User: How does this 67-residue minibinder sit on its target, a family IIB HAD hydrolase from Anaerofustis?

Target: MKSVKKILEAVHELQQRGKFISVGSGRLYVDAIKFARQLGCQNNFNIANGGLTIFKEGEEEVVAHFEENFYKRIVDILRYNNIPFVVMTSKYSGAFYDESSKEFVHKCKSINQDTLIDFVETDVRELKNVFKISSSYKNVDHIFLHREMERLHSDIRADIAGEYFIDLSPRGVSKWSGALRIAKEMGISTKEIIAVGDQENDMQIVGNVGLGIAMKNAVDKLKNVADVVLPYTNDEDGLYHLIHEYML

Starting binder: DDDAVIIRFEFGGKTYLLWIFLDDDDDDELIVTMEEDDDKLIITIEYKGETIVLTIKDGEIEVRRVN

The predicted pose of the binder on its target:
């Protein structure tokens, strides 16, 4: 997290005026909680793991996880094909691996030096409530993975995470599902959500809320699903006016 | 992946949830201010060299880019 001081000042002013502040993060609880603490919202509902978990200070709840038998089949496939991996579950605020993935864990630690992840060796096949499986996208044969996902009934979502990782998570879980969970906990309709983004991975939220706003320099895919794309015009007083038609 | 600041606020009898996605690799600062007067709420979001102004009035949201 960079520039925390200026974010903190803005957030404190809003909090003192009775606004409710939360954070959402794609990171594990151990890092996401630091962001929440910096903003002073650690005792509110916050999102970690890109919507797969919600948390407060000292607690984390898994919102979605792999079905147990399906998870075990994924583990068996990865082991059979000598694909190293780590997994995440709510029992610990870290990652788990078995002996066959020990060398990969060394790489993960060297790549993610600013990430405070505890890596615990265990029999990962017997873990429950696993919500994420991470491997290197360079370790995964694209043709093989595609064929195996079709055989497994396509219940997996795969995402590139940074420059090195591919994350497997349960299908139907995204930043959008995180937004829905936060809205539900607050008693807010999805039509009462305003979302501002500029990147491809924001597409599900920006395209499905009551008002989705794409930044001027957003990628073309995001602009295609946004309700409002800020203009490239030179007019400083340019104004988009939106009617909540999609909310009806 | 992305981080976000999520702000819940009420205005004109409605509750809103503002989600602002932040780029993890960006050194830019986020500034969010809210100014309320008798009949409108003005939200100013400054991020990545861009300023977005939301004006909520009579149940309608107007969006403009400043500078």
């Amino acid at each position: 997290m960079k520039s925390v001081k200026k974010i903190l000042e803005a957030v404190h002013e809003l909090q003192q005026r009775g606004k409710f502040i939360s954070v959402g993060s794609g990171r594990l609880y151990v890092d996401a909680i630091k962001f929440a603490r910096q903003l002073g919202c650690q005792n509110n509902f916050n999102i970690a793991n890109g919507g797969l978990t919600i948390f407060k200070e000292g607690e984390e709840e898994v919102v979605a996880h792999f079905e147990e038998n399906f998870y075990k089949r994924i583990v068996d496939i990865l082991r059979y094909n000598n694909i190293p991996f780590v997994v995440m579950t709510s029992k610990y605020s870290g990652a788990f691996y078995d002996e066959s993935s020990k060398e990969f864990v060394h790489k993960c630690k060297s790549i993610n030096q600013d990430t405070l992840i505890d890596f615990v060796e265990t029999d990962v096949r017997e873990l429950k409530n696993v919500f994420k499986i991470s491997s290197s996208y360079k370790n995964v044969d694209h043709i093989f993975l595609h064929r195996e996902m079709e055989r497994l009934h396509s219940d997996i979502r795969a995402d590139i995470a940074g420059e090195y990782f591919i994350d497997l998570s349960p299908r139907g879980v995204s930043k959008w599902s995180g937004a829905l969970r936060i809205a539900k906990e607050m008693g807010i309709s999805t039509k009462e959500i305003i979302a501002v983004g500029d990147q491809e991975n924001d597409m599900q939220i920006v395209g499905n809320v009551g008002l989705g706003i794409a930044m001027k320099n957003a990628v073309d895919k995001l602009k295609n699903v946004a309700d409002v794309v800020l203009p490239y015009t030179n007019d400083e007083d340019g104004l988009y006016h939106l009617i909540h038609e999609y909310m009806l | 992946d992305d981080d976000a600041v999520i702000i819940r606020f009420e205005f004109g009898g409605k509750t809103y949830l503002l989600w602002i996605f932040l780029d993890d690799d960006d050194d830019d600062e986020l500034i969010v201010t809210m100014e309320e007067d008798d009949d409108k709420l003005i939200i100013t979001i400054e991020y990545k060299g861009e300023t977005i102004v939301l004006t909520i009035k009579d149940g309608e949201i107007e969006v403009r880019r400043v500078n």

Model: Binder strand 1 pairs backbone to backbone with target Phe20, Ser22 and Gly24, and strand 2 with target Glu192, Ile194 and Val196. Strands 5 and 6 add side-chain packing. All structures and binding effects here are computed predictions, not measurements. Each design is built on the best so far, called the reference.

User: Binder Ala4 pairs with target Gly24, and binder Leu17 touches target Ile188 and Ile193. Do Ala4Gly and Leu17Ala reduce affinity?

Model: Yes, predicted affinity decreases. Both keep their backbone bonds, but Ala17 loses target Ile188. Reduced packing or glycine's flexibility could be responsible.

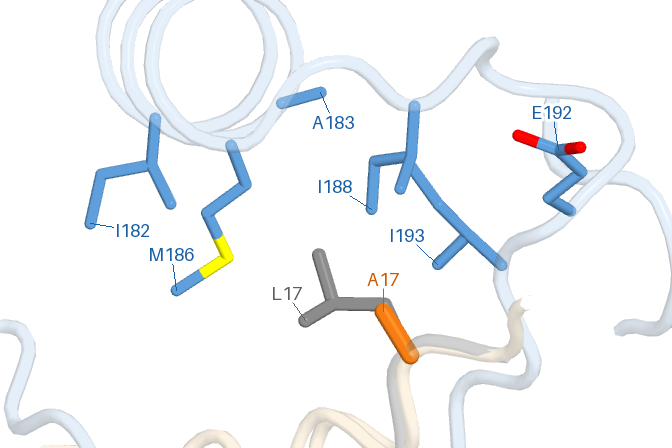
Leu17Ala, with the old side chain gray, the new one orange, and target residues including Ile188 and Ile193 blue. Dashes in these pictures mark polar contacts in a single prediction; only those that persist from model to model count as bonds in the text.

User: Binder Trp19, on strand 2 with Leu17, contacts target Ile47, Ala179 and Ile205. I need a binder at least as good as the reference. Does Leu17Tyr with Trp19Ile clear that bar?

Model: No, it is predicted to fall short. Tyr17 adds target Ala183 and Met186, while Ile19 trades those three contacts for target Trp176 and Ile193. Isoleucine may be too small to replace the indole, though either substitution could contribute.

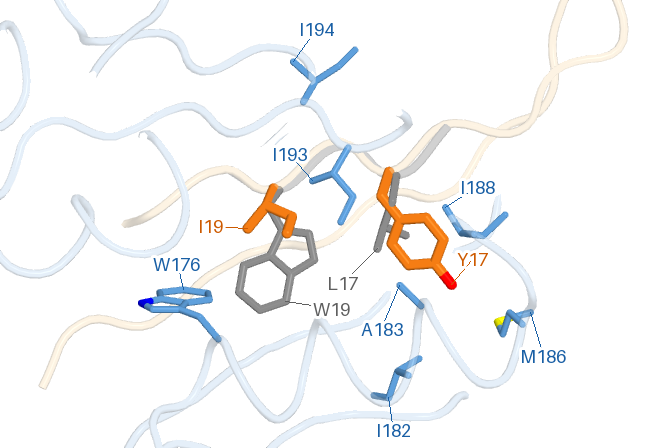
Trp19Ile and Leu17Tyr with target Trp176, Met186 and Ile193.

User: Binder Leu54 in strand 5 rests on target Ile194; binder Glu60 has no lasting contact. Up, down or flat: binding after Leu54Arg and Glu60Asp?

Model: Sharply down in the prediction. The binder cannot be placed reliably, so its contacts are unknown. Burying a charge against a hydrophobic patch is a plausible cause.

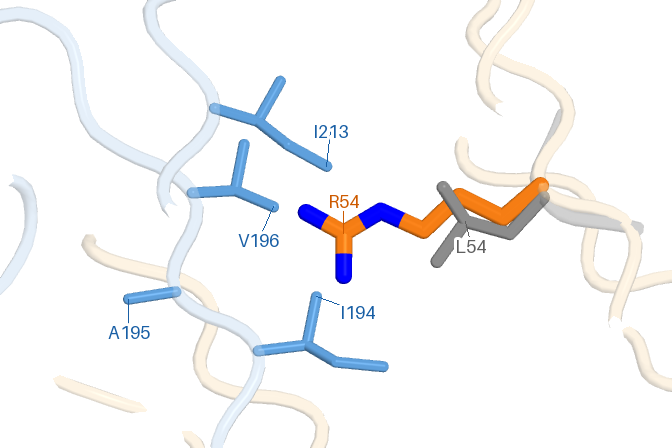
Leu54Arg laid onto the reference pose, with target Ile194, Val196 and Ile213.

User: Binder Leu22 grazes target Phe35, and binder Arg65 in strand 6 touches target Lys216 and bonds to target Pro231's backbone. What consequence do Leu22Gln and Arg65Tyr have?

Model: Essentially none for predicted binding. Gln22 grazes target Ile7, and Tyr65 lies against target Lys216 and Leu230. Ring packing may offset the lost hydrogen bond.

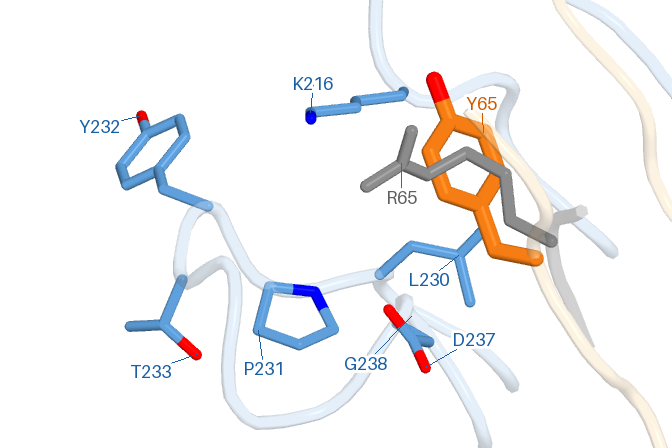
Arg65Tyr with target Lys216, Leu230 and Pro231.

User: Binder Asp3 contacts target Ser25 and Phe35; binder Phe21 meets target Lys175, Gly197, Asp202 and Ile205. Is binding diminished with Asp3Thr and Phe21Leu?

Model: No, it is predicted to be undiminished. Thr3 makes only glancing contact, but Leu21 keeps the backbone bond to target Val196 and most of the packing, suggesting the ring is dispensable.

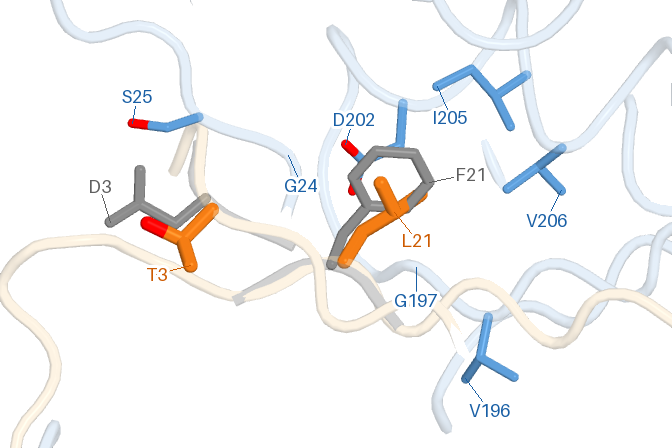
Phe21Leu and Asp3Thr with target Ser25, Val196 and Ile205.

User: Binder Phe9 touches target Lys19, and binder Ile61 in strand 6 touches target Ile194 and Leu211. Do Phe9Gln and Ile61Thr reduce affinity?

Model: Yes, modelled affinity decreases. Gln9 adds a hydrogen bond to target Lys19, but Thr61 loses target Ile194. Both substitutions remove hydrophobic surface, which the new bond probably cannot repay.

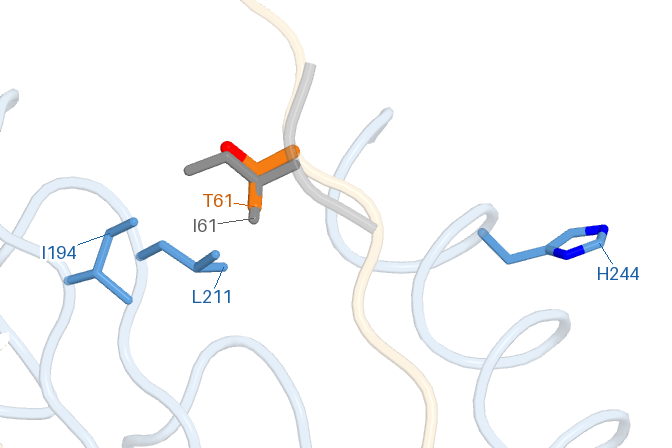
Ile61Thr with target Ile194 and Leu211.

User: Binder Trp19 reaches target Ile47 and Ile205, and binder Ile52 lies on target Met215 and Leu230. Is Trp19Val with Ile52Gln at least as good as the reference?

Model: No, it falls short in the prediction, and its placement is uncertain. Shrinking one hydrophobic side chain and making another polar may loosen both strands 2 and 5.

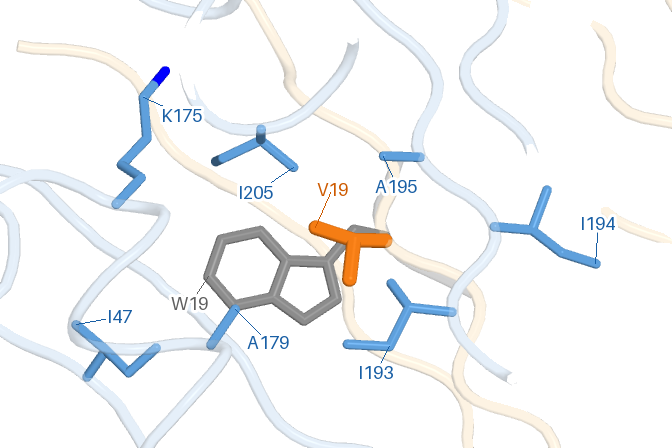
Trp19Val with target Ile47, Ala179 and Ile205.

User: Binder Glu62 touches target Leu239, and binder Arg65 bonds to target Pro231. Up, down or flat after Glu62Asp and Arg65Tyr?

Model: Flat, as computed. Asp62 shifts to target His241, and Tyr65 covers target Leu230 and Pro231, apparently an even exchange.

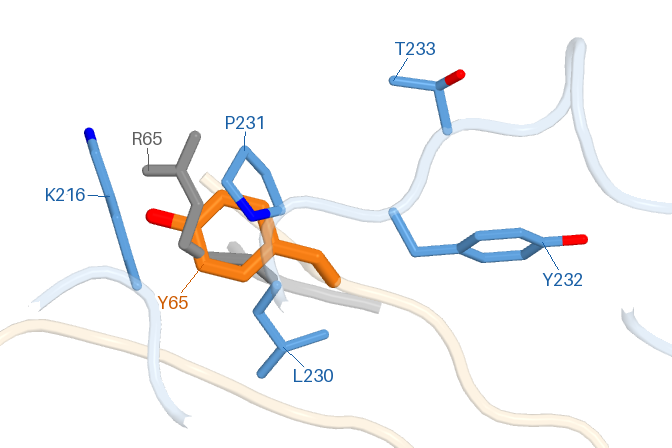
Arg65Tyr with target Leu230, Pro231 and Tyr232.

User: Binder Asp2, in the opening loop, forms a salt bridge with target Lys175 but sits near negatively charged target Asp202. Binder Glu50 contacts target Met215 and Lys216. What follows from Asp2Gln and Glu50Asp?

Model: Predicted binding is about unchanged. Gln2 sheds both the bridge and the repulsion, which may cancel. The shorter Asp50 keeps only target Met215.

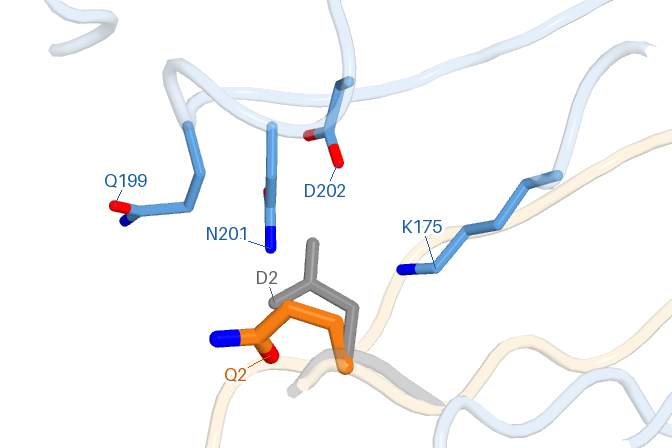
Asp2Gln with target Lys175 and Asp202.

User: With binder Asp2 between those same charges and binder Glu62 on target Leu239, is binding diminished by Asp2Asn and Glu62Asp?

Model: No, modelled binding holds level. Asn2 hydrogen-bonds to target Asn201 and Asp202, while Asp62 only brushes target His241. The new bonds may just balance the lost contacts.

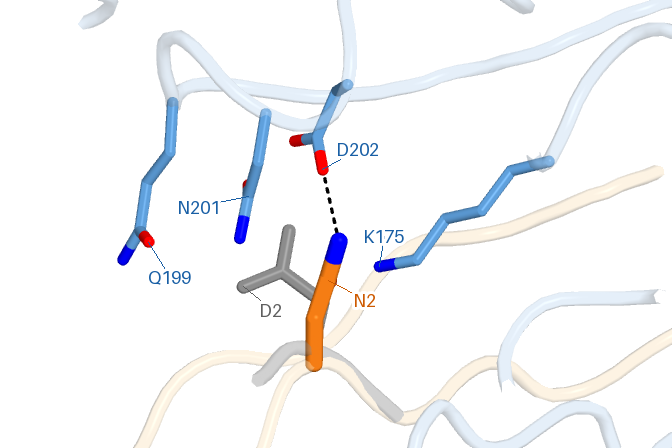
Asp2Asn with target Asn201 and Asp202.

User: Binder Thr15 in strand 2 touches target Ile188, and binder Asp2 still bridges to target Lys175. Do Asp2Asn and Thr15Ala reduce affinity?

Model: No, predicted affinity increases, and this design replaces the start as reference. Asn2 hydrogen-bonds with target Lys175, Asn201 and Asp202, and Ala15 retains target Ile188. A neutral amide plausibly suits the nearby acid, but Asp2Asn gives no gain alongside Glu62Asp, so it cannot take sole credit.

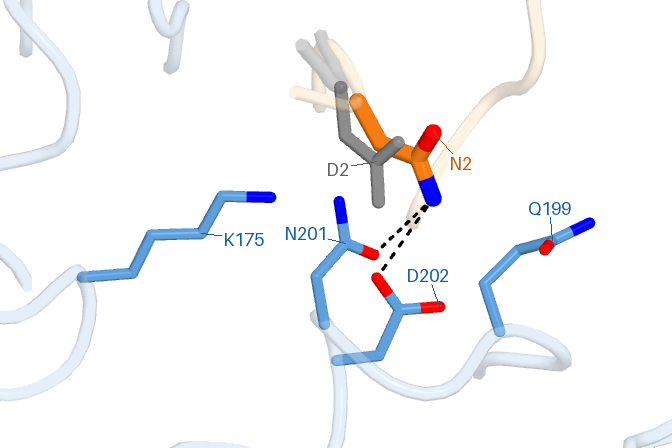
Asp2Asn with target Lys175, Asn201 and Asp202.

User: Binder Glu50 bonds to target Lys216's backbone. Binder Arg65 now sits near that lysine's positive charge and touches target Pro231. Does Glu50Gln with Arg65Tyr at least match the reference?

Model: Yes, it is predicted to surpass it, and both substitutions carry forward. Gln50 keeps its contacts and adds a hydrogen bond to target Asn217; Tyr65 rests on target Leu230 and Pro231. The extra bond and relieved repulsion may both help, although the earlier Arg65Tyr designs are level.

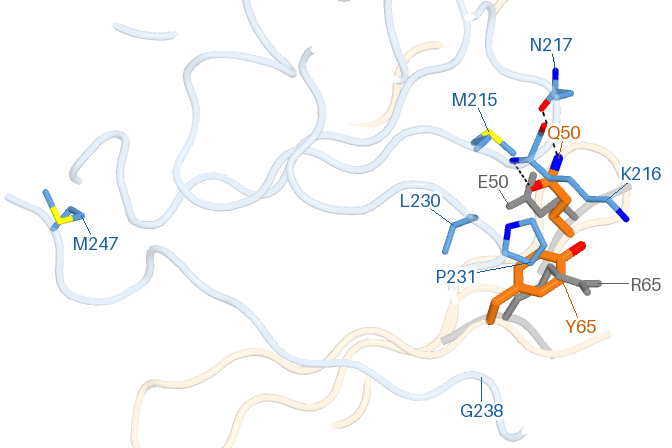
Arg65Tyr and Glu50Gln with target Lys216, Asn217, Leu230 and Pro231.

User: Binder Leu30 touches target Ile7, and binder Leu54 touches target Ile194. Up, down or flat after Leu30Trp and Leu54Phe?

Model: Far down, by prediction. Both contacts persist and Phe54 adds target Ile213, while binder Phe21 loses target Val206. The contacts hardly explain so large a drop; crowding by the rings is one possibility.

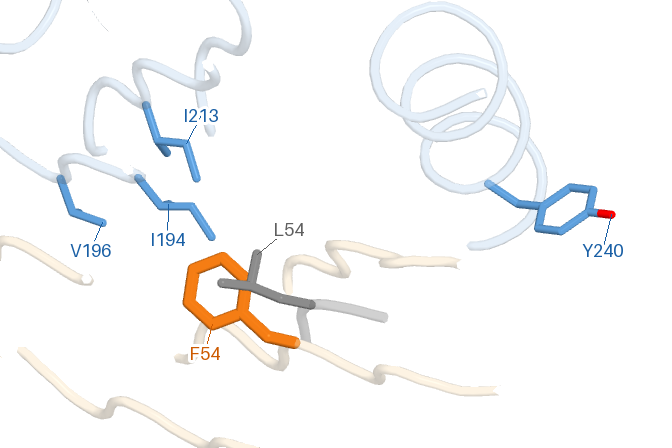
Leu54Phe with target Ile194 and Ile213.

User: Binder Leu17 now nestles among target Ala183, Met186, Ile188 and Ile193; binder Glu60 grazes target Tyr246. What consequence do Leu17Tyr and Glu60Asn have?

Model: Predicted binding becomes much weaker. Tyr17 loses target Ala183 and Met186, binder Arg8 and Ala15 lose target Ile188, and Asn60 brushes target Ile243. Both Tyr17 designs fare worse, suggesting that the larger, more polar ring fits poorly.

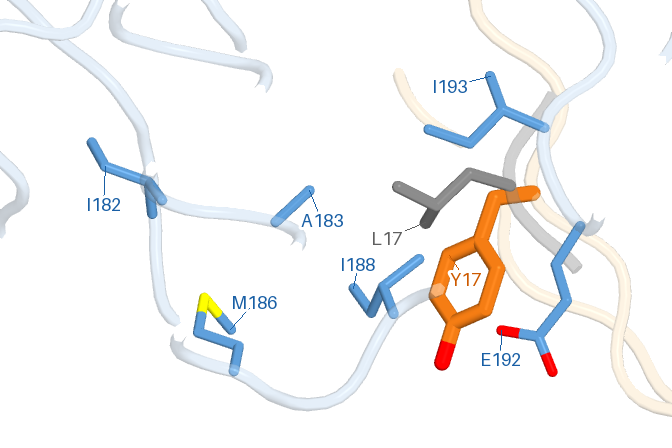
Leu17Tyr with target Ala183, Met186 and Ile188.

User: Binder Ala15 touches target Ile188, and binder Tyr16 touches target Glu192. Is binding diminished with Ala15Asn and Tyr16Phe?

Model: No, it is expected to stay about the same, and the reference stands. Both contacts survive, so the tyrosine hydroxyl seems unnecessary.

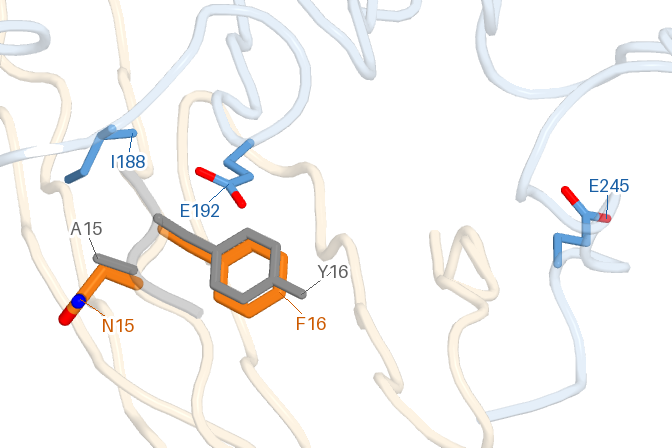
Tyr16Phe and Ala15Asn with target Ile188 and Glu192.

User: In a binder loop, Asp24 has no stable contact and Asp28 skims target Ser3. Do Asp24Pro and Asp28Ser reduce affinity?

Model: No, computed affinity increases, making this the reference. Pro24 and Ser28 only skim target Gln199 and Ser3, respectively, so contacts do not explain it. A stiffer or less acidic loop might.

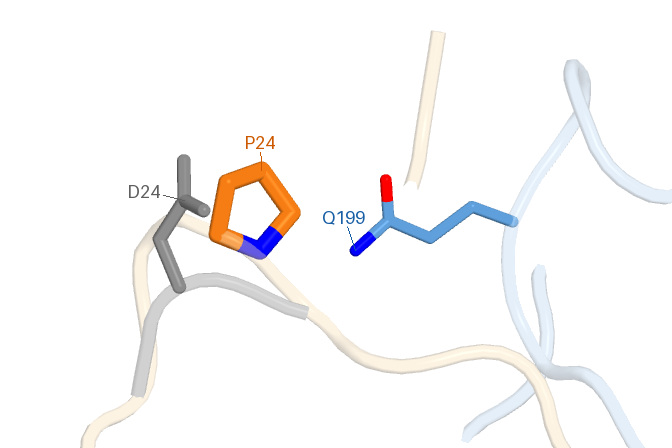
Asp24Pro with target Gln199.

User: Binder Glu29 touches target Lys6, and binder Val32 in strand 3 touches target Leu14. Does Glu29Arg with Val32Pro clear the reference's bar?

Model: No, it is predicted to fall short, although both contacts remain. Arginine may repel the lysine, or proline, lacking a backbone NH, may disturb the strand.

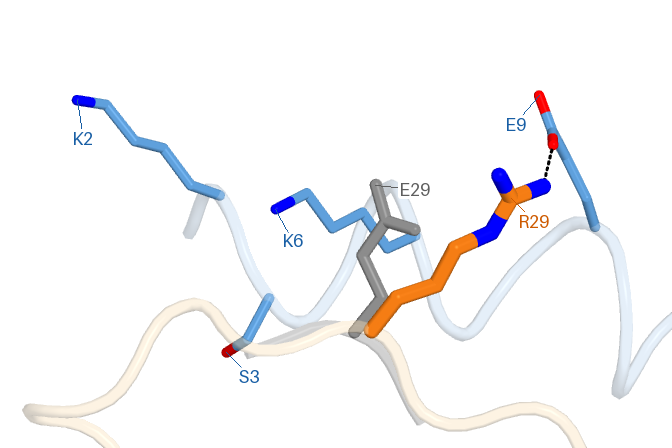
Glu29Arg with target Lys2, Lys6 and Glu9.

User: Which design is best overall?

Model: The one carrying Asp2Asn, Thr15Ala, Asp24Pro, Asp28Ser, Glu50Gln and Arg65Tyr. It is predicted to bind far better than the start, with a confidently modelled interface.

Final binder: DNDAVIIRFEFGGKAYLLWIFLDPDDDSELIVTMEEDDDKLIITIEYKGQTIVLTIKDGEIEVRYVN

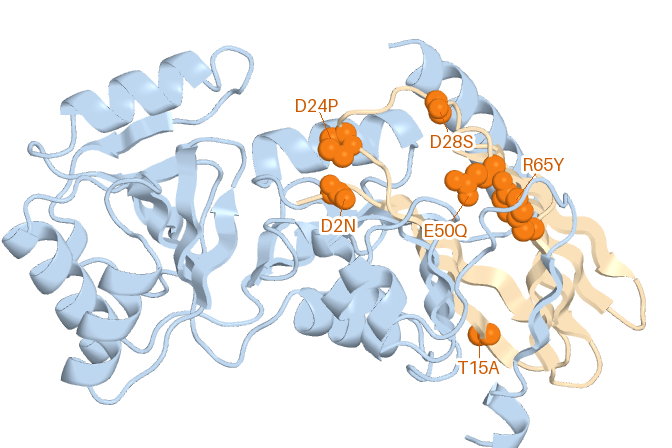
The final complex, with the target pale blue, the binder pale orange and the substituted side chains as orange spheres.

User: What does this target want from a binder?

Model: The predictions favor two strands paired with the target's backbone, supported by well-fitted hydrophobic side chains. On the binder, that means leucine at 17 against target Ile188 and Ile193, tryptophan at 19 reaching target Ile47 and Ile205, and phenylalanine or leucine at 21. Binder Leu54 and Ile61 cover target Ile194, and binder Ile52 covers target Leu230.

Around that core, they favor neutral hydrogen-bonding amides at binder positions 2 and 50, tyrosine at 65, and a less acidic loop with Pro24 and Ser28. They disfavor shrinking binder residues 17 or 19, tyrosine at 17, arginine or phenylalanine at 54, polar replacements at 52 or 61, and proline in strand 3. Because the substitutions come in pairs, each single-position preference remains an inference.